# Substitutions in a nanobody designed against an MltR family regulator

Target, an MltR family transcriptional regulator from Rhodobacterales (possibly a single domain): MRDDDRDPHWDDLEKFLEDHPEHRKAYELFQEMADETPRGMVLIIAAEMDRMLGLAIRNFLNDGAGLKELDKDNQGPISTFSSKINLAHALGITSDEEHRDLHLIRKVRNEFAHSSSASLFDPSIRARISELSMSKKVSEPDVNLETNAAFLIGQLAAAIEGARATNLPVLPRIYGPEAG

Starting nanobody (VHH), 125 residues: QVQLVESGGGSVQAGGSLRLSCAASGSTISDYSVGWFRQAPGKEREGVAALDRSFGFPYYANSVKGRFTVSLDNAKNTVYLQMNSLKPEDTALYYCAASRSNFLSILRPEKYDYWGQGTQVTVSA

This is the structural model for those sequences.
């Protein structure tokens, strides 16, 4: 196939991925997950969202000694998946719906972490998945989970790249020469 | 609702090439996630390549990366699988499948609702 009227869509997509490194990372992760089992999907999705929330929060906060101390705090606001979900929302990085969906996914992940026999078809897990914002009643729980996860990962990639986030303002200082 | 018909299968010597076609009717195929799957005798059906519903990004099984290419021709409402450097282990019945959902495990066959009848590919040593 040597005709230059081939689908130019691929060239546009490759350029988009070159210009948007977090979206490229998401695409590469999706490549790794393309043949993943339901249990693997839950664990990988949650781990990636946890990592992405941490980056989105860091990009939003002022870089410096304060942020570095938060990184060291095992009990602090950026130490756990749950705390990052809450902090991202409190900072305005995530919407009310995204905040709820992230906690639902966290609870599903916790079920799999506590039981080697957990299944997306267990009634309680299925019920949580059905509450996700983009779930369809006729779709199976694994399809619903993955659809919502793909959307959320895309939104988090945009947040990390600054499409939805701004740095906090630097407050006036009595003596410092640093300007924000 | 969408109907899928595969064609382009046949016999080829190792190292050869084939192009499979999946012609869709009844719906616009770009509105679906579309996957190519294969089943060798005595084995389970496995994902080979797929295009996601949203952007049409391609996904490949590790065993075919660099050798197979999936593509879409919107004007013909057809999805293709270009298979190069074919090996005897590529011998299988190849299926095209479609799903209205956007999902991450796009090479898992249980996620697909609409299936073609399949086309045989045989690669001789």
């Amino acid at each position: 196939m040597r005709d230059d009227d081939r689908d130019p869509h691929w060239d546009d997509l490759e350029k988009f991925l070159e210009d948007h490194p977090e979206h490229r990372k998401a695409y590469e992760l999706f490549q790794e997950m393309a043949d993943e089992t339901p249990r693997g999907m839950v664990l990988i999705i949650a781990a990636e969202m946890d990592r992405m929330l941490g980056l989105a929060i860091r990009n939003f906060l002022n870089d410096g000694a304060g942020l570095k101390e938060l990184d060291k705090d095992n009990q602090g606001p950026i130490s756990t998946f749950s705390s990052k979900i809450n902090l991202a929302h409190a900072l305005g990085i995530t919407s009310d719906e995204e905040h709820r969906d992230l906690h639902l996914i966290r609870k599903v992940r916790n079920e799999f972490a506590h039981s080697s026999s957990a299944s997306l078809f267990d009634p309680s897990i299925r019920a949580r998945i059905s509450e996700l914002s983009m779930s369809k009643k006729v779709s199976e729980p694994d399809v619903n989970l993955e659809t919502n996860a793909a959307f959320l990962i895309g939104q988090l990639a945009a947040a990390i790249e600054g499409a939805r986030a701004t740095n906090l303002p630097v407050l006036p200082r009595i003596y410092g020469p640093e300007a924000g | 609702q969408v109907q899928l018909v595969e064609s382009g299968g046949g016999s080829v010597q190792a190292g050869g090439s084939l192009r499979l076609s999946c012609a869709a009717s009844g719906s616009t195929i770009s509105d679906y996630s579309v996957g190519w799957f294969r089943q060798a005798p005595g084995k389970e059906r496995e994902g080979v390549a797929a295009l996601d519903r949203s952007f049409g990004f391609p996904y490949y099984a590790n065993s075919v990366k660099g050798r197979f290419t999936v593509s879409l021709d919107n004007a013909k409402n057809t999805v293709y699988l270009q298979m190069n450097s074919l090996k005897p282990e590529d011998t299988a019945l190849y299926y095209c499948a479609a799903s209205r959902s956007n999902f991450l495990s796009i090479l898992r066959p249980e996620k697909y609702d609409y299936w073609g009848q399949g086309t045989q590919v045989t690669v001789s040593a």

The site is mostly helical. The binder's CDR2 lies against target residues His9, Trp10, Leu13, Leu17, Tyr27, Phe30 and Gln31. CDR3 covers a hydrophobic patch including Met33, Met41 and Ile45, flanked by the acidic Asp35, Asp142 and Glu146.

All structures and binding changes described here are computational predictions, not experimental observations. Numbering is sequential along each chain and follows no antibody scheme. Substitutions are always in the binder, and each variant is compared with its parent, the best design up to that point.

## 1. F55W/L104R

Next to the parent, the F55W/L104R variant is predicted to bind much worse. In the parent, Phe55 rests on target Leu13, while Leu104 sits among the target's Phe30, Met33, Met41, Ile45 and Ala150. The variant has no reliable pose. Placing a charge in that nonpolar patch is a plausible cause, although the bulkier Trp55 may contribute.

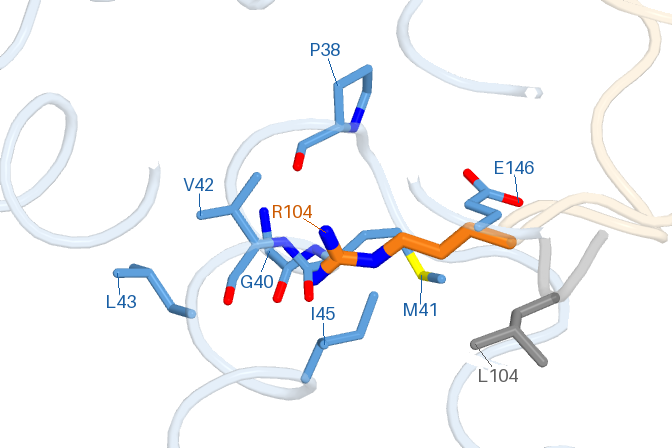
L104R laid onto the parent's pose near target Met41, Ile45 and Glu146, with the old side chain gray, the new one orange and target residues blue. In every panel, a dashed line is a polar contact in that particular model; some don't hold up in repeat predictions, and the text doesn't count them.

## 2. F55R/R108L

Introducing F55R/R108L gives a large improvement in predicted binding. In CDR2, Arg55 lies against target Phe16, replacing the contacts of Phe55 with His9 and Leu13. Arginine's long chain and flat charged group can suit an aromatic face. In CDR3, position 108 trades a salt bridge with target Asp35 for leucine packing on Thr37.

The pose shifts: binder Leu51 and Gly56 reach target His9 and Phe57 reaches Asp12, while some CDR2 contacts with Leu17 and Tyr27 disappear. Neither substitution can be credited alone, and both are carried forward.

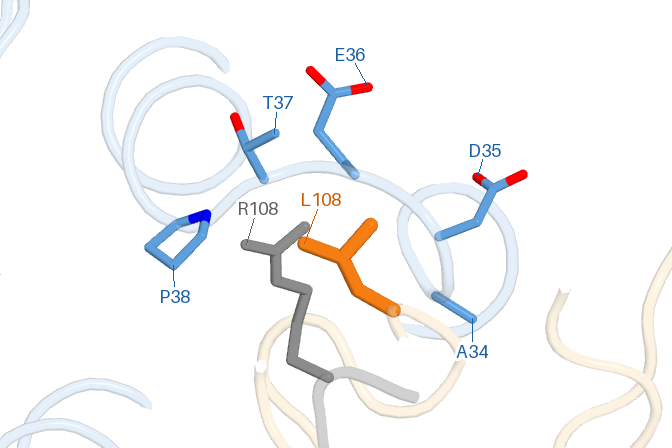
R108L beside target Asp35, Glu36 and Thr37.

## 3. N102Y/S105T

The N102Y/S105T variant is expected to bind far less avidly than the parent. The parent's Asn102 hydrogen-bonds to target Glu146, and its Ser105 to the backbone of target Glu36. No dependable placement emerges for the variant. Threonine keeps the hydroxyl, so replacing a compact amide with a large ring at 102 looks the more disruptive change, though the effects are not separated.

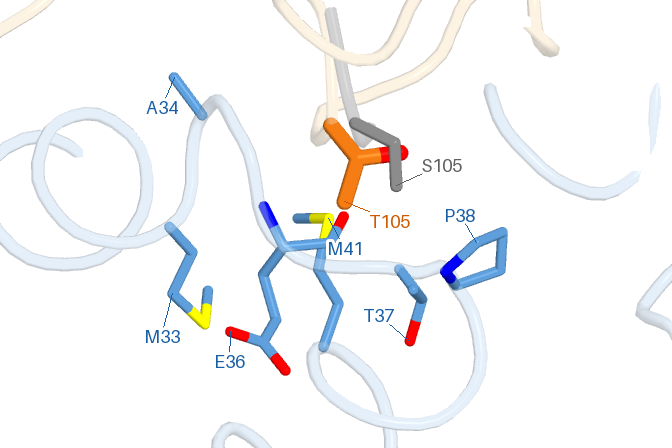
S105T laid onto the parent's pose near target Ala34, Glu36 and Met41.

## 4. L51A/L104E

The modeled L51A/L104E variant appears to have severely impaired binding. Binder Leu51 touches target His9 in the parent, and Leu104 contacts Met41 and Glu146. With the pose now unresolved, the explanation is an inference: glutamate would put a negative charge between a methionine and another carboxylate, while alanine may be too short to reach His9. Both charges tried at 104 accompany large predicted losses.

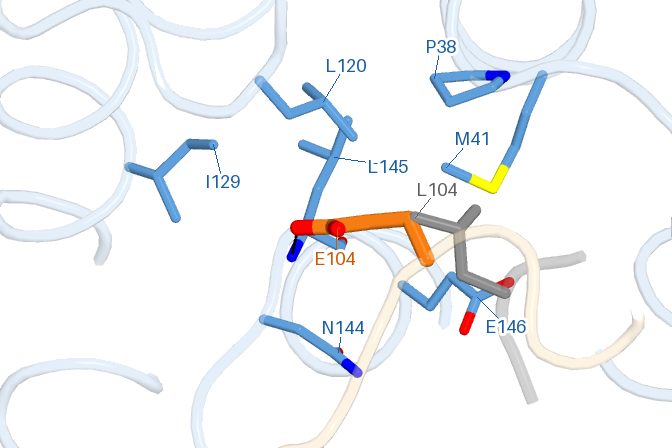
L104E with target Pro38, Met41 and Glu146.

## 5. L51T/F103M

Versus the parent, the L51T/F103M variant is predicted to be much the weaker binder. Position 51 moves from target His9 to Trp10. Met103 preserves phenylalanine's packing against target Phe30 and Glu146 but loses the backbone hydrogen bond to Glu146.

CDR2 gains backbone bonds to target Tyr27 and Gln31, while the contacts of binder Arg55 with Phe16, Phe57 with Asp12 and Tyr60 with Asp7 lapse. A flexible methionine may fill the space less well than a ring, but this mixed exchange does not clearly explain so large a decline.

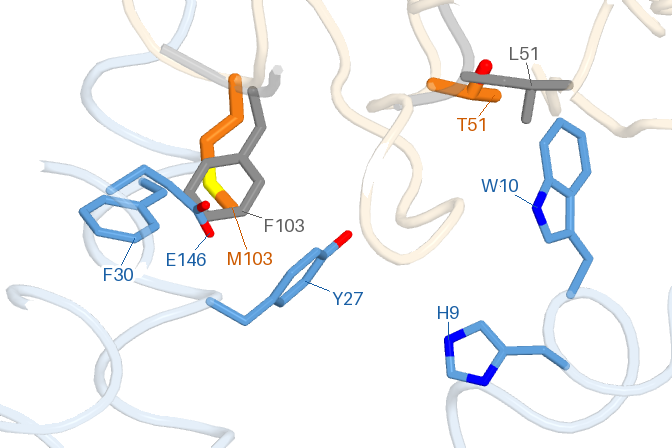
F103M and L51T with target His9, Trp10, Phe30 and Glu146.

## 6. I106V/L107Y

Compared with the parent, I106V/L107Y binds far worse in the model. The parent's Ile106 and Leu107 both form main-chain hydrogen bonds with target Ala34 and pack against it, and Leu107 also touches Asp35. The variant cannot be placed with confidence. Such backbone pairing needs precise geometry, which a shorter side chain at 106 or a bulkier one at 107 could disturb.

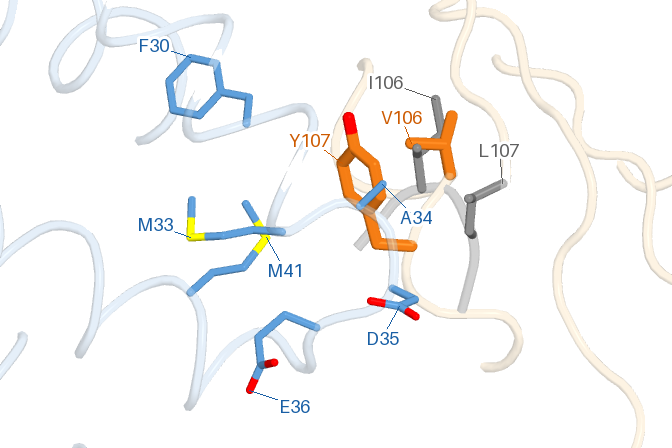
L107Y and I106V laid onto the parent's pose around target Met33, Ala34 and Asp35.

## 7. N102Y/L107M

With N102Y/L107M comes a steep decline in computed binding. The parent's contacts at stake are those of Asn102 with target Glu146 and of Leu107 with Ala34 and Asp35, and the variant's pose is uncertain. Tyr102 has now fared poorly with two different partners, which casts suspicion on it without clearing Met107.

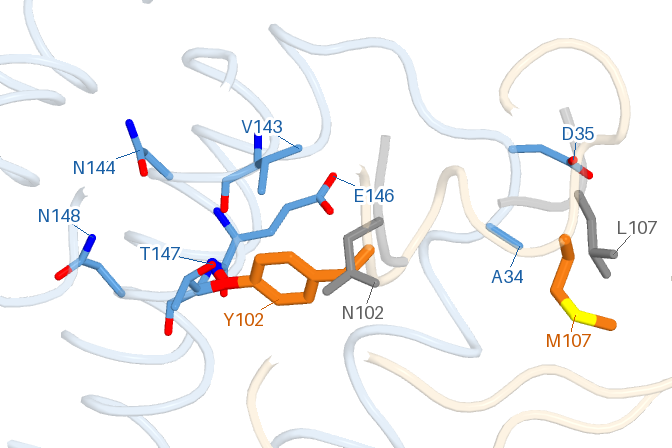
N102Y and L107M with target Ala34, Asp35, Glu146 and Thr147.

## 8. G56S/F103I

The G56S/F103I variant is expected to bind much less tightly than the parent. There, the Gly56 backbone hydrogen-bonds to target His9, and Phe103 lies against Phe30 and Glu146. The model finds no convincing arrangement for the variant. Serine may restrict a turn that relies on glycine's flexibility, and branched isoleucine cannot reproduce a flat aromatic surface.

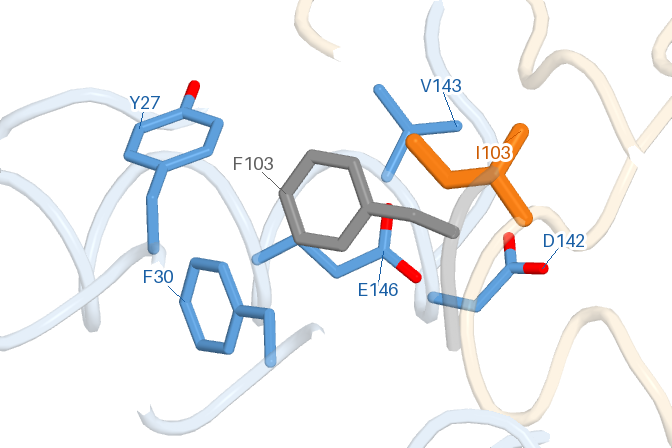
F103I laid onto the parent's pose near target Tyr27, Phe30 and Glu146.

## 9. F57M/S105T

Modeling F57M/S105T suggests that it greatly impairs binding. The parent's Phe57 spans target Asp12, Leu13, Phe16 and Tyr27, whereas Met57 retains only Leu13 and Tyr27. Thr105 gives up serine's bond to the target Glu36 backbone, but packs against Glu36 and Glu146 and hydrogen-bonds to Glu146.

The pose shifts, taking binder Leu51 and Pro58 off target His9 and adding backbone bonds to Tyr27 and Thr147. Since position 105 gains contacts, loss of the ring at 57 is the likelier liability.

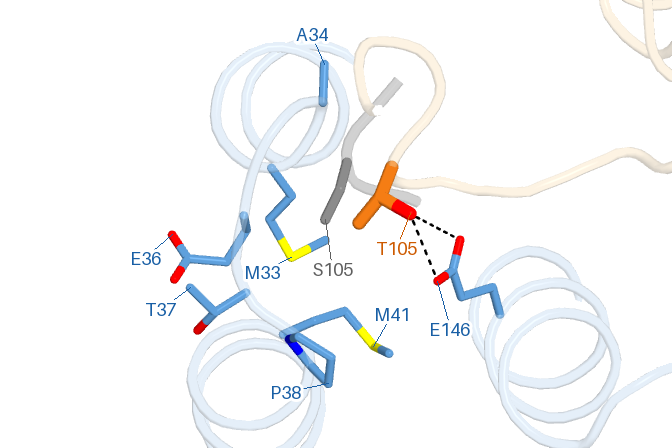
S105T with target Glu36, Met41 and Glu146.

## 10. R55F/N102G

Against the parent, R55F/N102G is predicted to be a far weaker binder. It removes the arginine that rests on target Phe16 and the amide that bonds to Glu146, and yields no trustworthy pose. The starting design has a defined pose with Phe55, so the reversion may not be the whole cause. Glycine at 102 could also loosen CDR3.

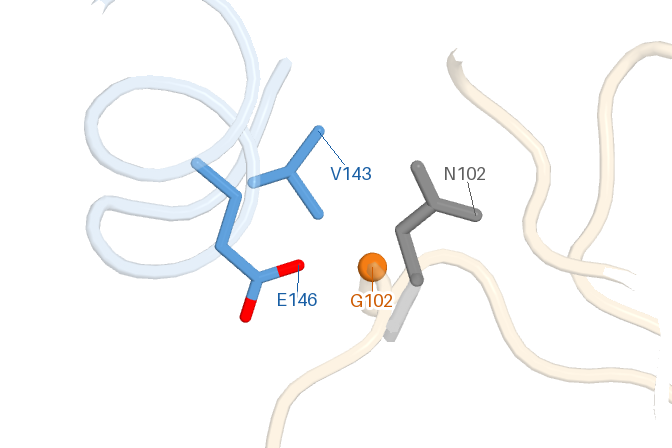
N102G beside target Val143 and Glu146.

## 11. L51A/Y59R

Next to the parent, the L51A/Y59R variant shows much poorer predicted binding. In the parent, Leu51 meets target His9, and the Tyr59 ring covers Phe30, Gln31 and Ala34. The variant's position on the target is unresolved. Arginine may be a poor replacement on this uncharged helix face, but Ala51 also appears in variant 4 and could share responsibility.

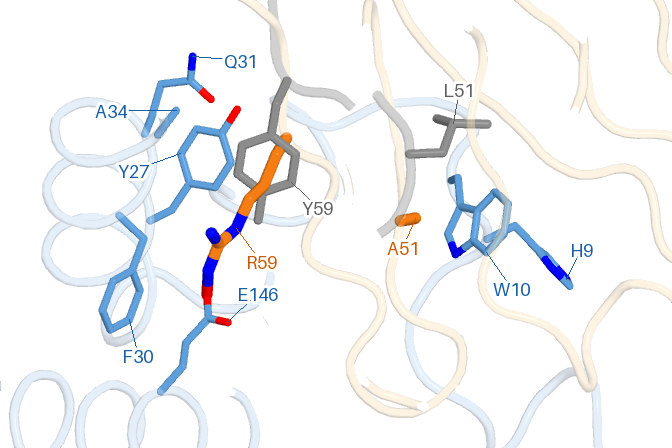
Y59R and L51A with target His9, Phe30, Gln31 and Ala34.

## 12. F57Y/L107I

Introducing F57Y/L107I produces a sharp fall in modeled binding. Both substitutions are conservative, yet no reliable complex results. A hydroxyl on binder residue 57 may be hard to accommodate among target Leu13, Phe16 and Tyr27. Isoleucine at 107 branches next to the main chain that pairs with target Ala34. Either could matter, and without a pose neither explanation can be checked.

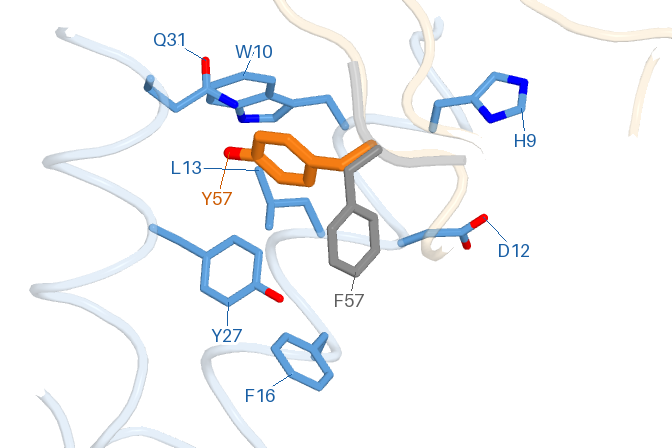
F57Y laid onto the parent's pose among target Asp12, Leu13, Phe16 and Tyr27.

## 13. L104I/S105T

The L104I/S105T variant is predicted to bind more avidly than the parent. Ile104 leaves target Met41 for Phe30, Met33 and Ala150, while keeping its packing and backbone bond with Glu146. Thr105 exchanges serine's bond to the target Glu36 backbone for packing on Glu36 and Glu146, and bonds to Glu146 through both backbone and side chain.

As the pose shifts, CDR2 regains contacts with target Leu17 and Tyr27 and gives up some with His9 and Asp12. Thr105 makes the same contacts in variant 9, so its outcome appears to depend on the accompanying substitution. Here, broader nonpolar packing at 104 plausibly complements it. Both substitutions are carried forward.

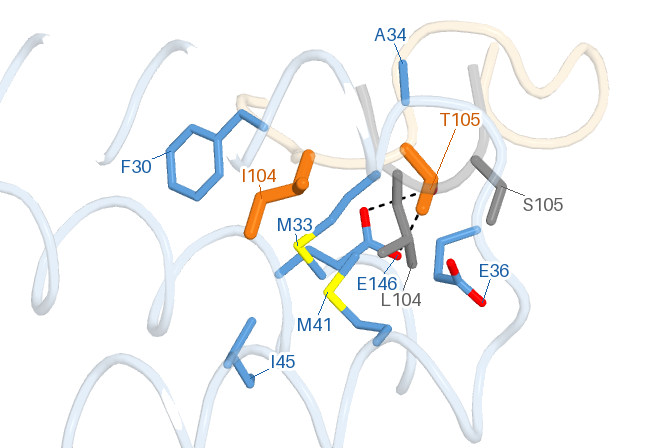
L104I and S105T with target Phe30, Met33, Glu36 and Glu146.

## 14. G56F/N102R

In the model, G56F/N102R appears to weaken binding greatly. The new parent's Gly56 only grazes target His9 and Leu13, and Phe56 finds no lasting contact. Arg102 keeps asparagine's backbone bond to target Thr147 but adds nothing. Meanwhile, binder Arg55 loses target Phe16, suggesting that bulk at the neighboring position 56 distorts the loop.

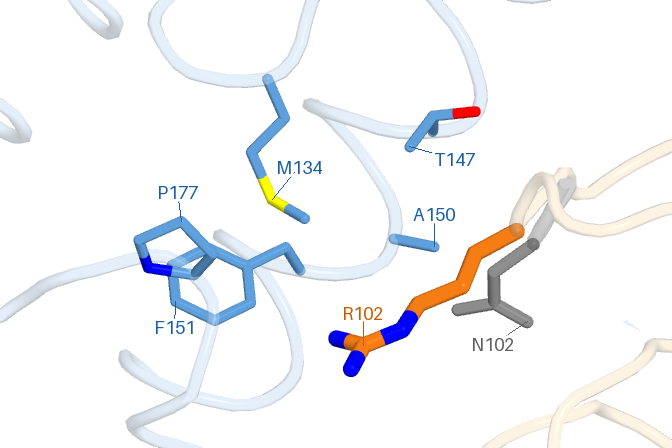
N102R near target Thr147, Ala150 and Phe151.

## 15. G56D/L108H

Versus the parent, the G56D/L108H variant is computed to be much the weaker binder. Asp56 turns glycine's marginal contact into packing and a hydrogen bond with target His9. His108 keeps the packing on target Asp35 that Leu108 makes in this parent, and adds hydrogen bonds to Asp35 and the backbone of Asp35 and Glu36.

However, binder Arg55 again leaves target Phe16, and Tyr59 loses Tyr27. The new polar bonds may do little more than replace bonds to water, leaving the lost aromatic packing uncompensated.

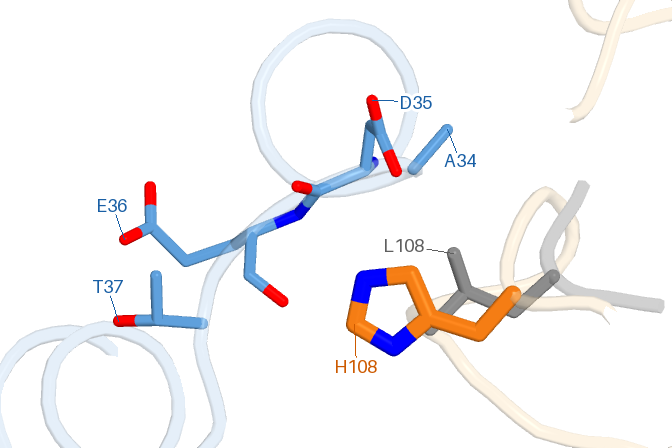
L108H beside target Asp35, Glu36 and Thr37.

## Final design

The best design is variant 13, which carries F55R/L104I/S105T/R108L. It has a confidently modeled interface and is predicted to bind far better than the starting nanobody.

Final sequence: QVQLVESGGGSVQAGGSLRLSCAASGSTISDYSVGWFRQAPGKEREGVAALDRSRGFPYYANSVKGRFTVSLDNAKNTVYLQMNSLKPEDTALYYCAASRSNFITILLPEKYDYWGQGTQVTVSA

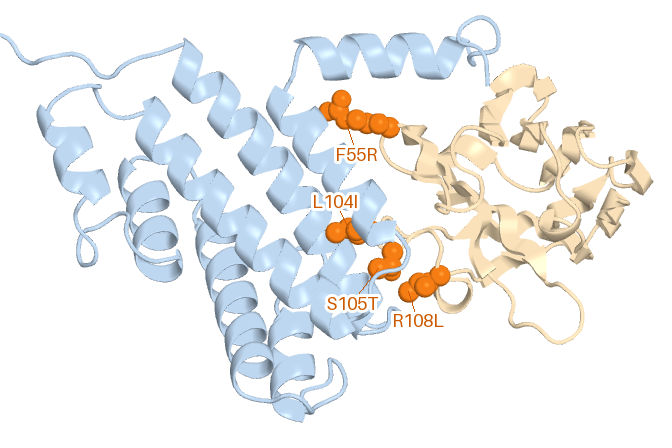
The final complex, with the target pale blue, the binder pale orange and the side chains that differ from the start as orange spheres.

## What the target favors

Because substitutions come in pairs, preferences at single positions remain inferences. In CDR2, the predictions favor Arg55 against target Phe16, glycine at 56, and the rings of Phe57 and Tyr59 over the target surface formed by Leu13, Leu17, Tyr27, Phe30 and Gln31. The Pro58 and Tyr60 backbones add bonds to that target surface.

In CDR3, they favor a branched hydrophobic residue at 104, with Ile104 against target Phe30, Met33 and Ala150, paired with a small hydroxyl-bearing Thr105 that bonds to Glu146. Asn102 and Phe103 are best retained, as are Ile106 and Leu107, whose backbones pair with target Ala34. Leucine suits 108 despite the acidic surroundings, while the unaltered Lys111 supplies salt bridges to target Asp142 and Glu146.

The predictions argue against charge at 104, a side chain at 56, smaller residues at 51, and even conservative changes at 57 or 107. They also disfavor adding hydrogen bonds at the expense of packing against the target's aromatic residues.